# Reading an antibody interface on a PglD N-terminal domain-containing protein

The surface this antibody Fv covers is mostly loops, with a helical stretch alongside, and it mixes hydrophobic side chains with charges of both signs. It belongs to a PglD N-terminal domain-containing protein from Sphingobacteriaceae.

Target sequence: MLYIYGATAHAKVAVETAEELKLDIAGLIDKSLLITDVFDYPVELHQEINQEEDMVFLAILDSGLRQRIVSENCFWKYCSLIHPKAHVSKRADIGKGTLILPGASIAPDVQIGNHCVIGSNAVIASNTIVEDFVTIGPNSSIGSNVLIGSGSEISANIHISAEETIEKNSYIMSVQ

Starting Fv: VH: EVKLLESGPGLVAPSESLSITCTISGFSLTSYRDSWIRQPPGKGLEWLGVIFNERIKAFNSLFKSRLSITRDNSKSQVFLEMDSLQTDDTAMYYCAKSEIGIDLAYWGQGTSVTVSS VL: EIVMTQSPKFMSTSIGDRVNITCKATQNILDAVTWYQQKPGQSPQALIFLASFRLTGVPARFTGSGSGTDFTLTINNVKSEDLADYFCLQDVQHKKTFGSGTKLEIK

Structure prediction before any mutation:
């Protein structure tokens, strides 16, 4: 069974992606703001996770918070949600707990880490490495042979030139 | 379980080059980051550099002109090369591999390199 | 460049004592500190990551705390097997810097 952690607006995107993948959603978990349901799925403040049978997806947009939740719950099994309308090269490697949204285009030999968010229509060119806990906003284009350091957040409509190295925990909010 | 084993020359004459091979076995979720660290006798740890892939690497600025890091994924091997060795390059040399949340998670046992006439 | 200032350099303690080892960073590094133990004749082994999370198999008597610039490794109820060098590492950047190390001796 799949549990979605977090009941914010981002959770709606995760729920819809899981439904497009025909996954069985058992419900949502939210510890900070109690909402009783998202699209008629129940939201619980406390939920026991069966480490052998259950999968978790973190619907948390903030990269730092995702990292802390994973560290607090290292025994959970995490799954990636790759929207059917995303184009992901068969030669790309995608970690666990990662969300790839509709229209995203992932080139060959790209490595995308764990617990990343790849926004709608984002383009990631070949040989680029996207480390764990990275968020790439919608419609952003990442050049070839780029390194995006873990925990970094790239806003919407950002272009990163080929061969650039983005340091860990960077926030890129505007076009250079 | 991830295991790393360094293999090097042991003794090197001054002004010569060093070549060390790190052989890696096991699975890591962040298998693209491989690092080199050294430890002079009785001293602390010095980070030397990292390879992410053939095109993407970073080096300690004090050593960058003398260092080369390469990788052969088909053999699960990472290579450190250092030129123009001097006696203060005498150290234990380690390779290390990352894990989620920990860039230097798994360390090899090290290989001792002595630079002496 | 981020400098990690580690203290003390040496510490001699008795079995059962509590030991505190500190690291101070020259700039905010969030919670991106990893603590390492290096027993005599061995390579370093990670104990604590993200300032406070123990790796699997690390005894609970090892705890980490701090955020921002000031970090502490605490060893409660010291045992003879804790004789080692201890190092902190800033793990906030691709380029790594270690603290200078703390040698822990057991009386």
């Amino acid at each position: 069974m799949l549990y979605i952690y977090g009941a914010t607006a981002h959770a709606k995107v995760a729920v819809e992606t899981a439904e497009e993948l025909k996954l069985d959603i058992a419900g949502l978990i939210d510890k900070s703001l109690l909402i009783t349901d998202v699209f008629d799925y129940p939201v619980e403040l406390h939920q026991e996770i069966n480490q052998e049978e259950d999968m978790v997806f973190l619907a948390i947009l903030d990269s730092g918070l995702r990292q802390r939740i994973v560290s607090e719950n290292c025994f959970w099994k995490y799954c990636s949600l790759i929207h059917p309308k995303a184009h992901v090269s068969k030669r790309a490697d995608i970690g666990k707990g990662t969300l790839i949204l509709p229209g995203a285009s992932i080139a060959p030999d790209v490595q995308i880490g764990n617990h990343c968010v790849i926004g709608s229509n984002a383009v990631i060119a070949s040989n680029t490495i996207v480390e764990d806990f990275v968020t790439i906003g919608p419609n952003s284009s990442i050049g070839s042979n780029v390194l995006i350091g873990s925990g970094s957040e790239i806003s919407a409509n950002i272009h990163i030139s080929a061969e650039e190295t983005i340091e860990k925990n960077s926030y890129i909010m505007s076009v250079q | 379980e991830v295991k790393l084993l360094e293999s090097g020359p042991g003794l090197v004459a001054p002004s010569e080059s060093l070549s060390i091979t790190c052989t890696i076995s096991g699975f890591s979720l962040t298998s693209y980051r491989d690092s080199w660290i050294r430890q002079p006798p009785g001293k602390g740890l010095e980070w030397l550099g990292v390879i992410f892939n053939e095109r993407i690497k970073a080096f300690n600025s004090l050593f960058k002109s003398r260092l080369s890091i390469t990788r052969d994924n088909s053999k699960s091997q990472v290579f450190l090369e250092m030129d123009s060795l001097q006696t203060d390059d005498t150290a234990m040399y380690y390779c290390a591999k990352s894990e989620i949340g920990i860039d230097l998670a798994y360390w090899g046992q090290g290989t001792s390199v002595t630079v002496s006439s | 460049e981020i400098v990690m200032t580690q203290s003390p350099k040496f510490m001699s303690t008795s079995i059962g004592d509590r030991v505190n080892i500190t690291c101070k960073a020259t700039q905010n590094i969030l919670d991106a500190v990893t603590w390492y133990q290096q027993k005599p004749g061995q390579s370093p082994q990670a104990l604590i990551f993200l300032a406070s999370f123990r790796l699997t198999g690390v005894p609970a008597r090892f705890t980490g705390s701090g955020s921002g610039t000031d970090f502490t490794l605490t060893i409660n109820n010291v045992k003879s097997e804790d004789l080692a060098d201890y190092f902190c590492l800033q793990d906030v950047q691709h380029k790594k810097t270690f603290g200078s190390g703390t040698k822990l001796e057991i009386k």

All structures and binding changes here are computational predictions, unconfirmed by measurement. Numbering runs sequentially along each chain. Antibody residues are labelled heavy-chain or light-chain, and the parent is the best design so far.

## 1. Heavy-chain R33Y+F52Y and light-chain H94Y

Heavy-chain R33 forms a salt bridge with target E131, and heavy-chain F52 rests on target L147. Light-chain H94 lies against target L147, E167 and K168, with hydrogen bonds to I166 and E167.

The calculation strongly disfavors the three tyrosines, and the parent stays. No reliable pose emerges. Losing the salt bridge or crowding L147 could be responsible, but the mutations cannot be judged separately.

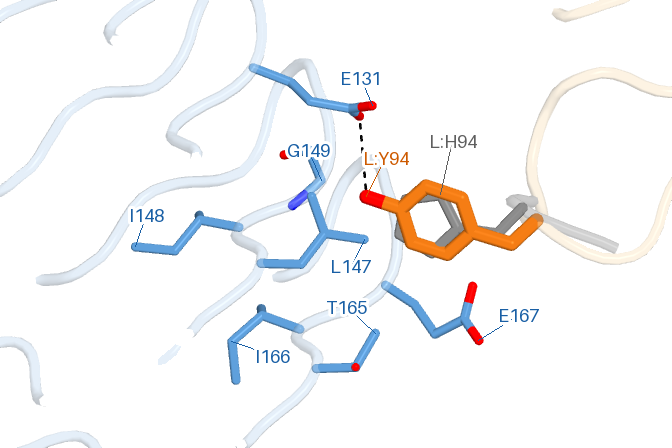
Light-chain H94Y is shown near target E131, L147, I166 and E167, with the old side chain gray, the new one orange and target residues blue. Each close-up shows one of several predicted models, with close polar atoms joined by dashes; some don't hold up in repeat predictions, and the text doesn't count them.

## 2. Heavy-chain T30F+R33E

Heavy-chain T30 only grazes target N114 and D132, while heavy-chain R33 pairs with target E131.

The predicted effect is strongly negative. The phenylalanine reaches target I94 and G95, but the glutamate puts a negative charge beside E131, and light-chain H94 loses its hydrogen bonds. Turning attraction into repulsion is a likely cause, although the phenylalanine may contribute.

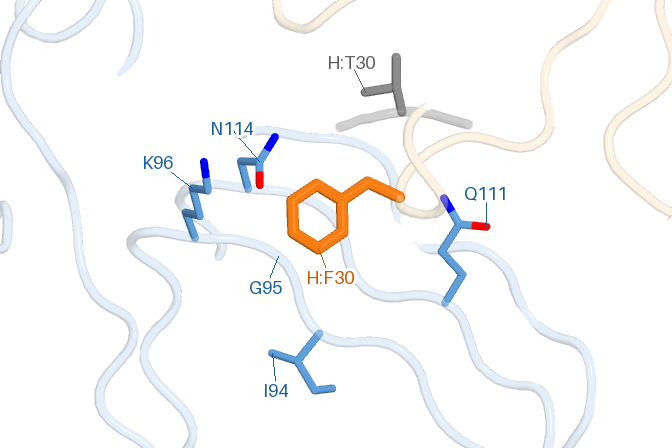
Heavy-chain T30F is shown near target I94, G95 and Q111, with the old binder laid onto the new pose.

## 3. Light-chain H94E

Light-chain H94, in CDR-L3, links target L147 with the loop from I166 to K168.

Glutamate here is predicted to impair binding severely. It still touches L147, but gives up the loop contacts and sits close to target E131. Lost hydrogen bonds and charge repulsion probably both matter.

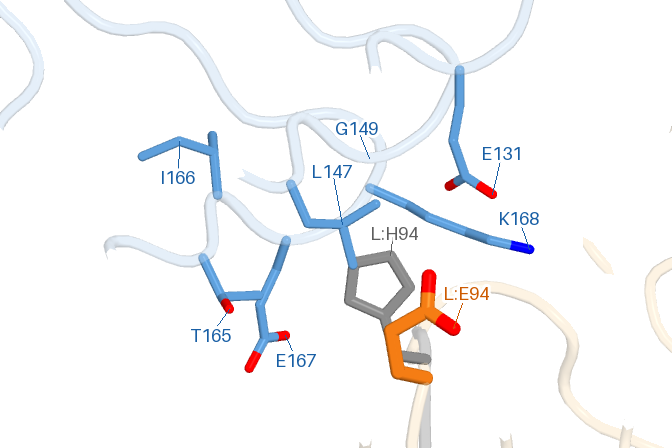
Light-chain H94E is shown with target E131, L147, I166, E167 and K168.

## 4. Light-chain Q93S

Light-chain Q93 lies against target E167.

Serine is strongly disfavored by the calculation, and the complex cannot be modelled with confidence. A shorter side chain may lose E167 or alter the shape of CDR-L3, but the known contact hardly explains so large an effect.

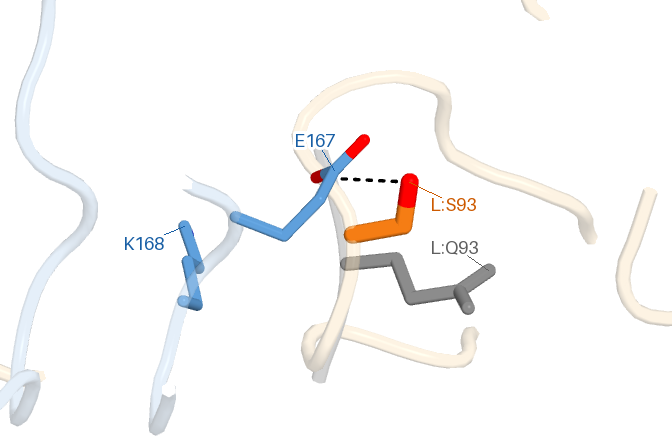
Light-chain Q93S appears beside target E167 and K168.

## 5. Heavy-chain A58L

Heavy-chain A58, in CDR-H2, makes no lasting contact with the target.

Leucine is predicted to improve binding, and this design becomes the parent. The new side chain brushes target L147 and T165, while heavy-chain F52 replaces heavy-chain N53 against target I129. Leucine may extend the hydrophobic cover around L147, though its direct contact is faint.

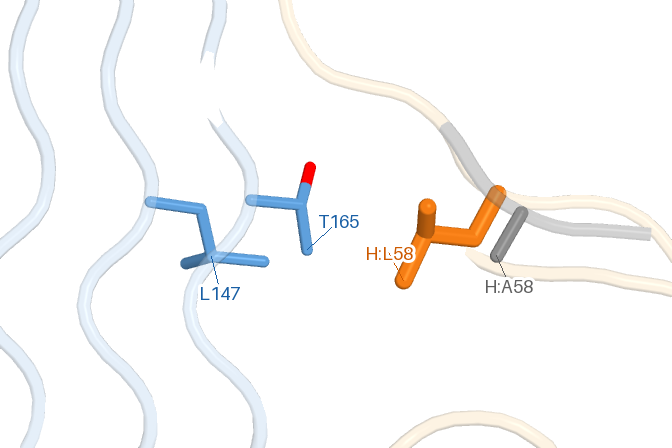
Heavy-chain A58L is shown near target L147 and T165.

## 6. Heavy-chain G101N and light-chain V92F

Heavy-chain G101 scarcely reaches target Q67, and light-chain V92 skims target K168 and N169.

The pair is favored by the calculation and carried forward. The asparagine hydrogen-bonds to target Q67 and S71. The phenylalanine settles against target N169 and bonds to it through its own backbone, while light-chain L30 loses its packing there. Both mutations plausibly fill underused space, so neither takes sole credit.

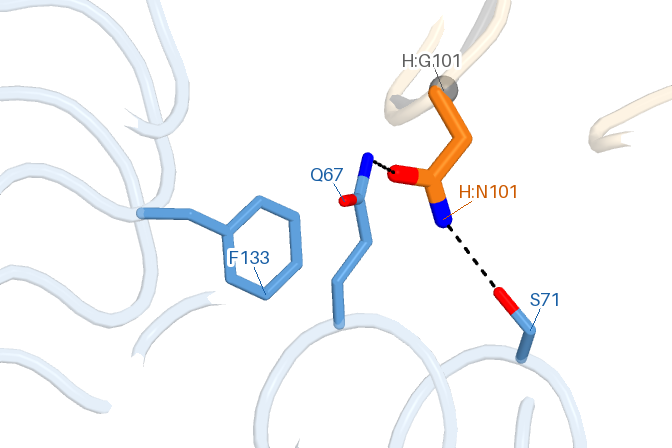
Heavy-chain G101N appears with target Q67, S71 and F133.

## 7. Light-chain L50W+F92W

In this parent, light-chain L50 lightly touches target Q67, R68 and S71, and light-chain F92 holds target N169.

The predicted effect is large and negative. The tryptophans meet target S71 and N169, respectively, but the backbone hydrogen bond to N169 disappears. Light-chain D31 also loses target R68, and heavy-chain I100 and N101 lose their packing on target F133 and bond to S71. The bulky rings may push neighboring contacts out of alignment.

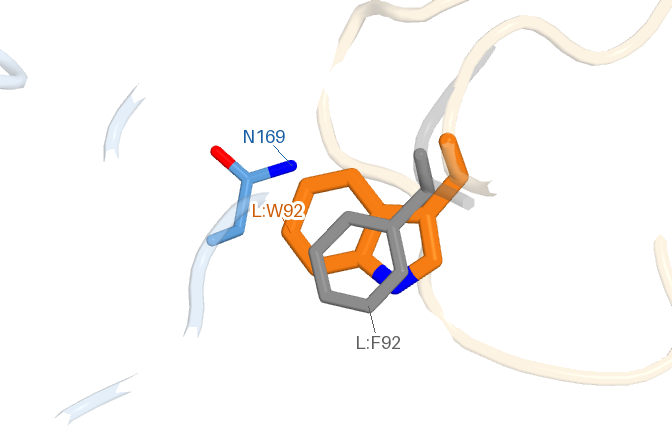
Light-chain F92W is shown beside target N169.

## 8. Heavy-chain I56D and light-chain L50V

Heavy-chain I56 nestles among target I129, N145 and L147, whereas light-chain L50 has only glancing contact with the helix.

These mutations are predicted to impair binding greatly, and they yield no dependable pose. Placing aspartate against hydrophobic side chains is the likelier problem, since stripping water from a charge is costly, but the valine is not tested alone.

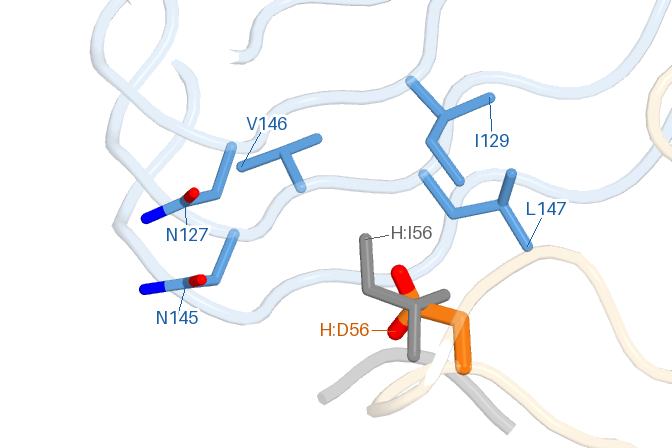
Heavy-chain I56D appears near target I129, N145 and L147.

## 9. Heavy-chain I100L+D103N and light-chain D31S

Heavy-chain I100 contacts target N114 and F133. Heavy-chain D103 and light-chain D31 form salt bridges with target K168 and R68, respectively.

The calculation disfavors the combination, so the parent stands. Leucine keeps the old contacts and adds target H115 and D132, but both salt bridges vanish, and light-chain F53 slips off target R68. The extra packing apparently cannot repay the lost charge pairing.

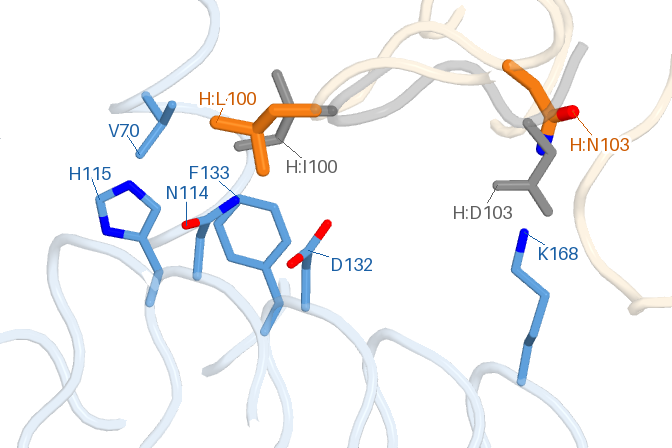
Heavy-chain I100L+D103N is shown with target N114, H115, D132, F133 and K168.

## 10. Heavy-chain D34I and light-chain L30R+S52D

Heavy-chain D34 has no stable target contact. Light-chain L30 and S52 just reach target N169 and R68, respectively.

The predicted effect is positive, and all three mutations enter the parent. The arginine hydrogen-bonds to target N169, and the new aspartate forms a salt bridge with target R68. Further hydrogen bonds appear along the helix, although heavy-chain Y32 and R55 lose some packing. Better polar pairing may explain the gain, but an indirect contribution from the isoleucine, which stays off the target, remains possible.

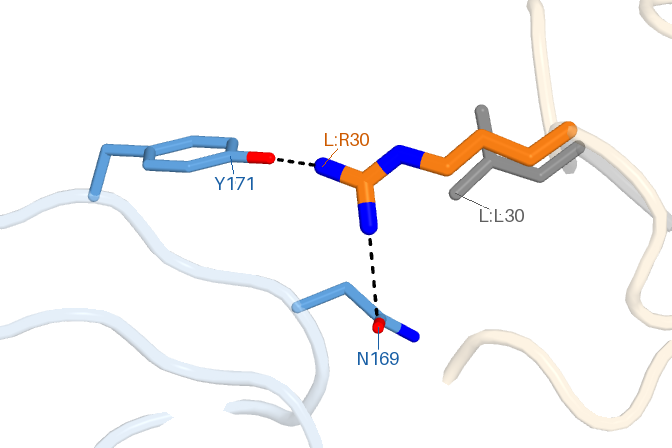
Light-chain L30R is shown near target N169 and Y171.

## 11. Heavy-chain L58R

Heavy-chain L58 now rests against target L147.

Arginine leaves predicted binding about the same, so leucine stays. The arginine touches target L147 and T165 and forms a salt bridge with E167. Its aliphatic stem probably stands in for leucine, while the charge pair may only offset the cost of shedding water.

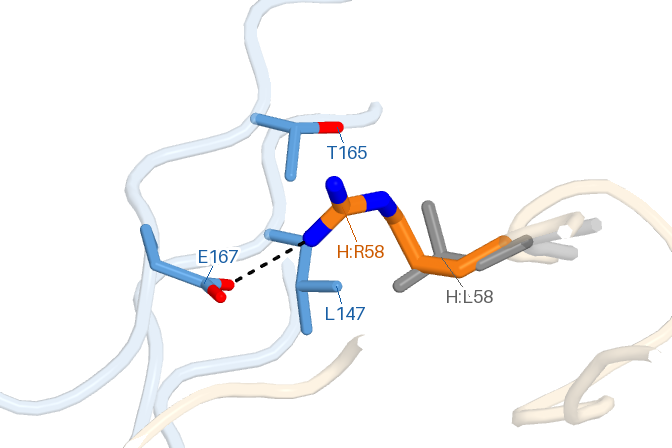
Heavy-chain L58R appears with target L147, T165 and E167.

## 12. Heavy-chain R33K

Heavy-chain R33 still pairs with target E131.

The calculation is essentially indifferent to lysine, which is not adopted. The salt bridge survives, though heavy-chain D103 now lies near the like-charged target E131. Together with the tyrosine and glutamate trials, this suggests that positive charge matters more here than arginine's shape.

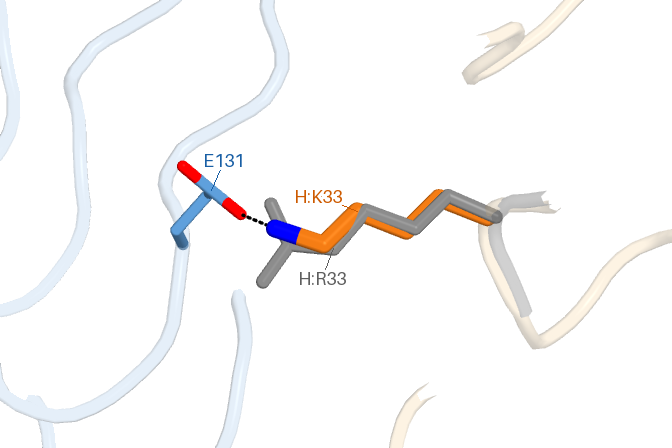
Heavy-chain R33K is shown beside target E131.

## 13. Heavy-chain F52Y

Heavy-chain F52 lies across target I129, E131 and L147.

The predicted effect is roughly neutral, and the parent is kept. Tyrosine preserves the packing and adds a hydrogen bond to E131, which may merely replace one with water. Although the parent has changed since trial 1, this tolerance points toward the other two mutations as the trouble there.

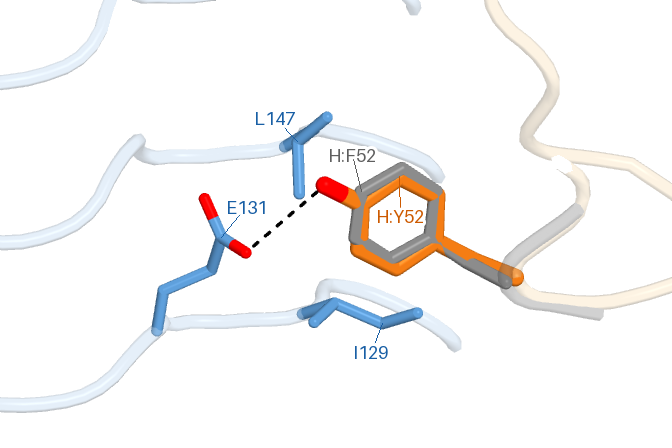
Heavy-chain F52Y appears with target I129, E131 and L147.

## 14. Heavy-chain R55T

Heavy-chain R55 forms a salt bridge with target E163.

Predicted binding hardly changes, and arginine is retained. Threonine hydrogen-bonds to target N127 instead, so either the new bond compensates or this salt bridge contributes little.

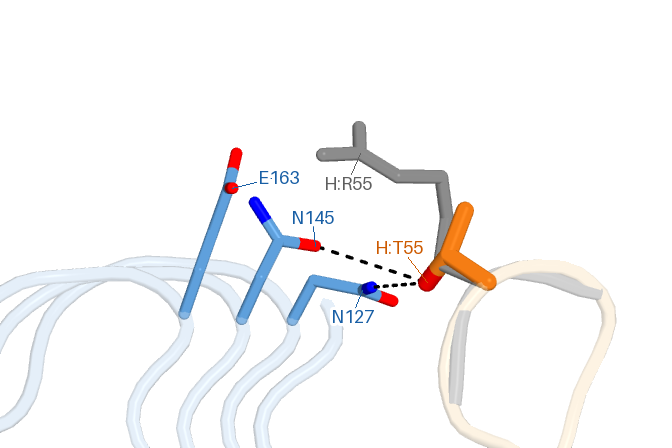
Heavy-chain R55T is shown near target N127, N145 and E163.

## The resulting design and what the target wants

The best design comes from trial 10 and carries heavy-chain D34I+A58L+G101N and light-chain L30R+S52D+V92F. Its interface is confidently modelled, and it is predicted to bind far better than the starting Fv.

Final Fv: VH: EVKLLESGPGLVAPSESLSITCTISGFSLTSYRISWIRQPPGKGLEWLGVIFNERIKLFNSLFKSRLSITRDNSKSQVFLEMDSLQTDDTAMYYCAKSEINIDLAYWGQGTSVTVSS VL: EIVMTQSPKFMSTSIGDRVNITCKATQNIRDAVTWYQQKPGQSPQALIFLADFRLTGVPARFTGSGSGTDFTLTINNVKSEDLADYFCLQDFQHKKTFGSGTKLEIK

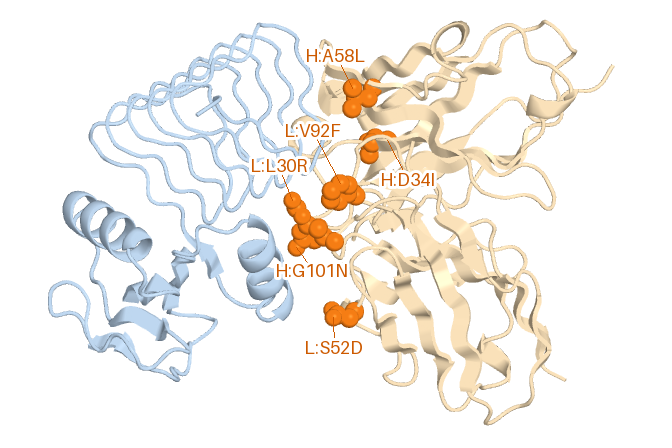
The final complex shows the target in pale blue and the binder in pale orange, with side chains that differ from the start as orange spheres.

The predictions favor nonpolar cover over target I129 and L147: an aromatic ring at heavy-chain 52, isoleucine at heavy-chain 56, and leucine or a long aliphatic stem at heavy-chain 58. They also favor complementary charges, with arginine or lysine at heavy-chain 33 for target E131, aspartate at heavy-chain 103 for target K168, and aspartates at light-chain 31 and 52 for target R68.

Light-chain Q93 and H94 are best kept against the loop around target E167. Heavy-chain N101 against the helix, and light-chain R30 and F92 against target N169, are favored too, although only as parts of combinations.

The calculation disfavors designs that put acids beside target E131 or on the hydrophobic patch, pair tryptophans at light-chain 50 and 92, or remove salt bridges to target R68 and K168 together. An added hydrogen bond or salt bridge does not by itself guarantee a predicted gain.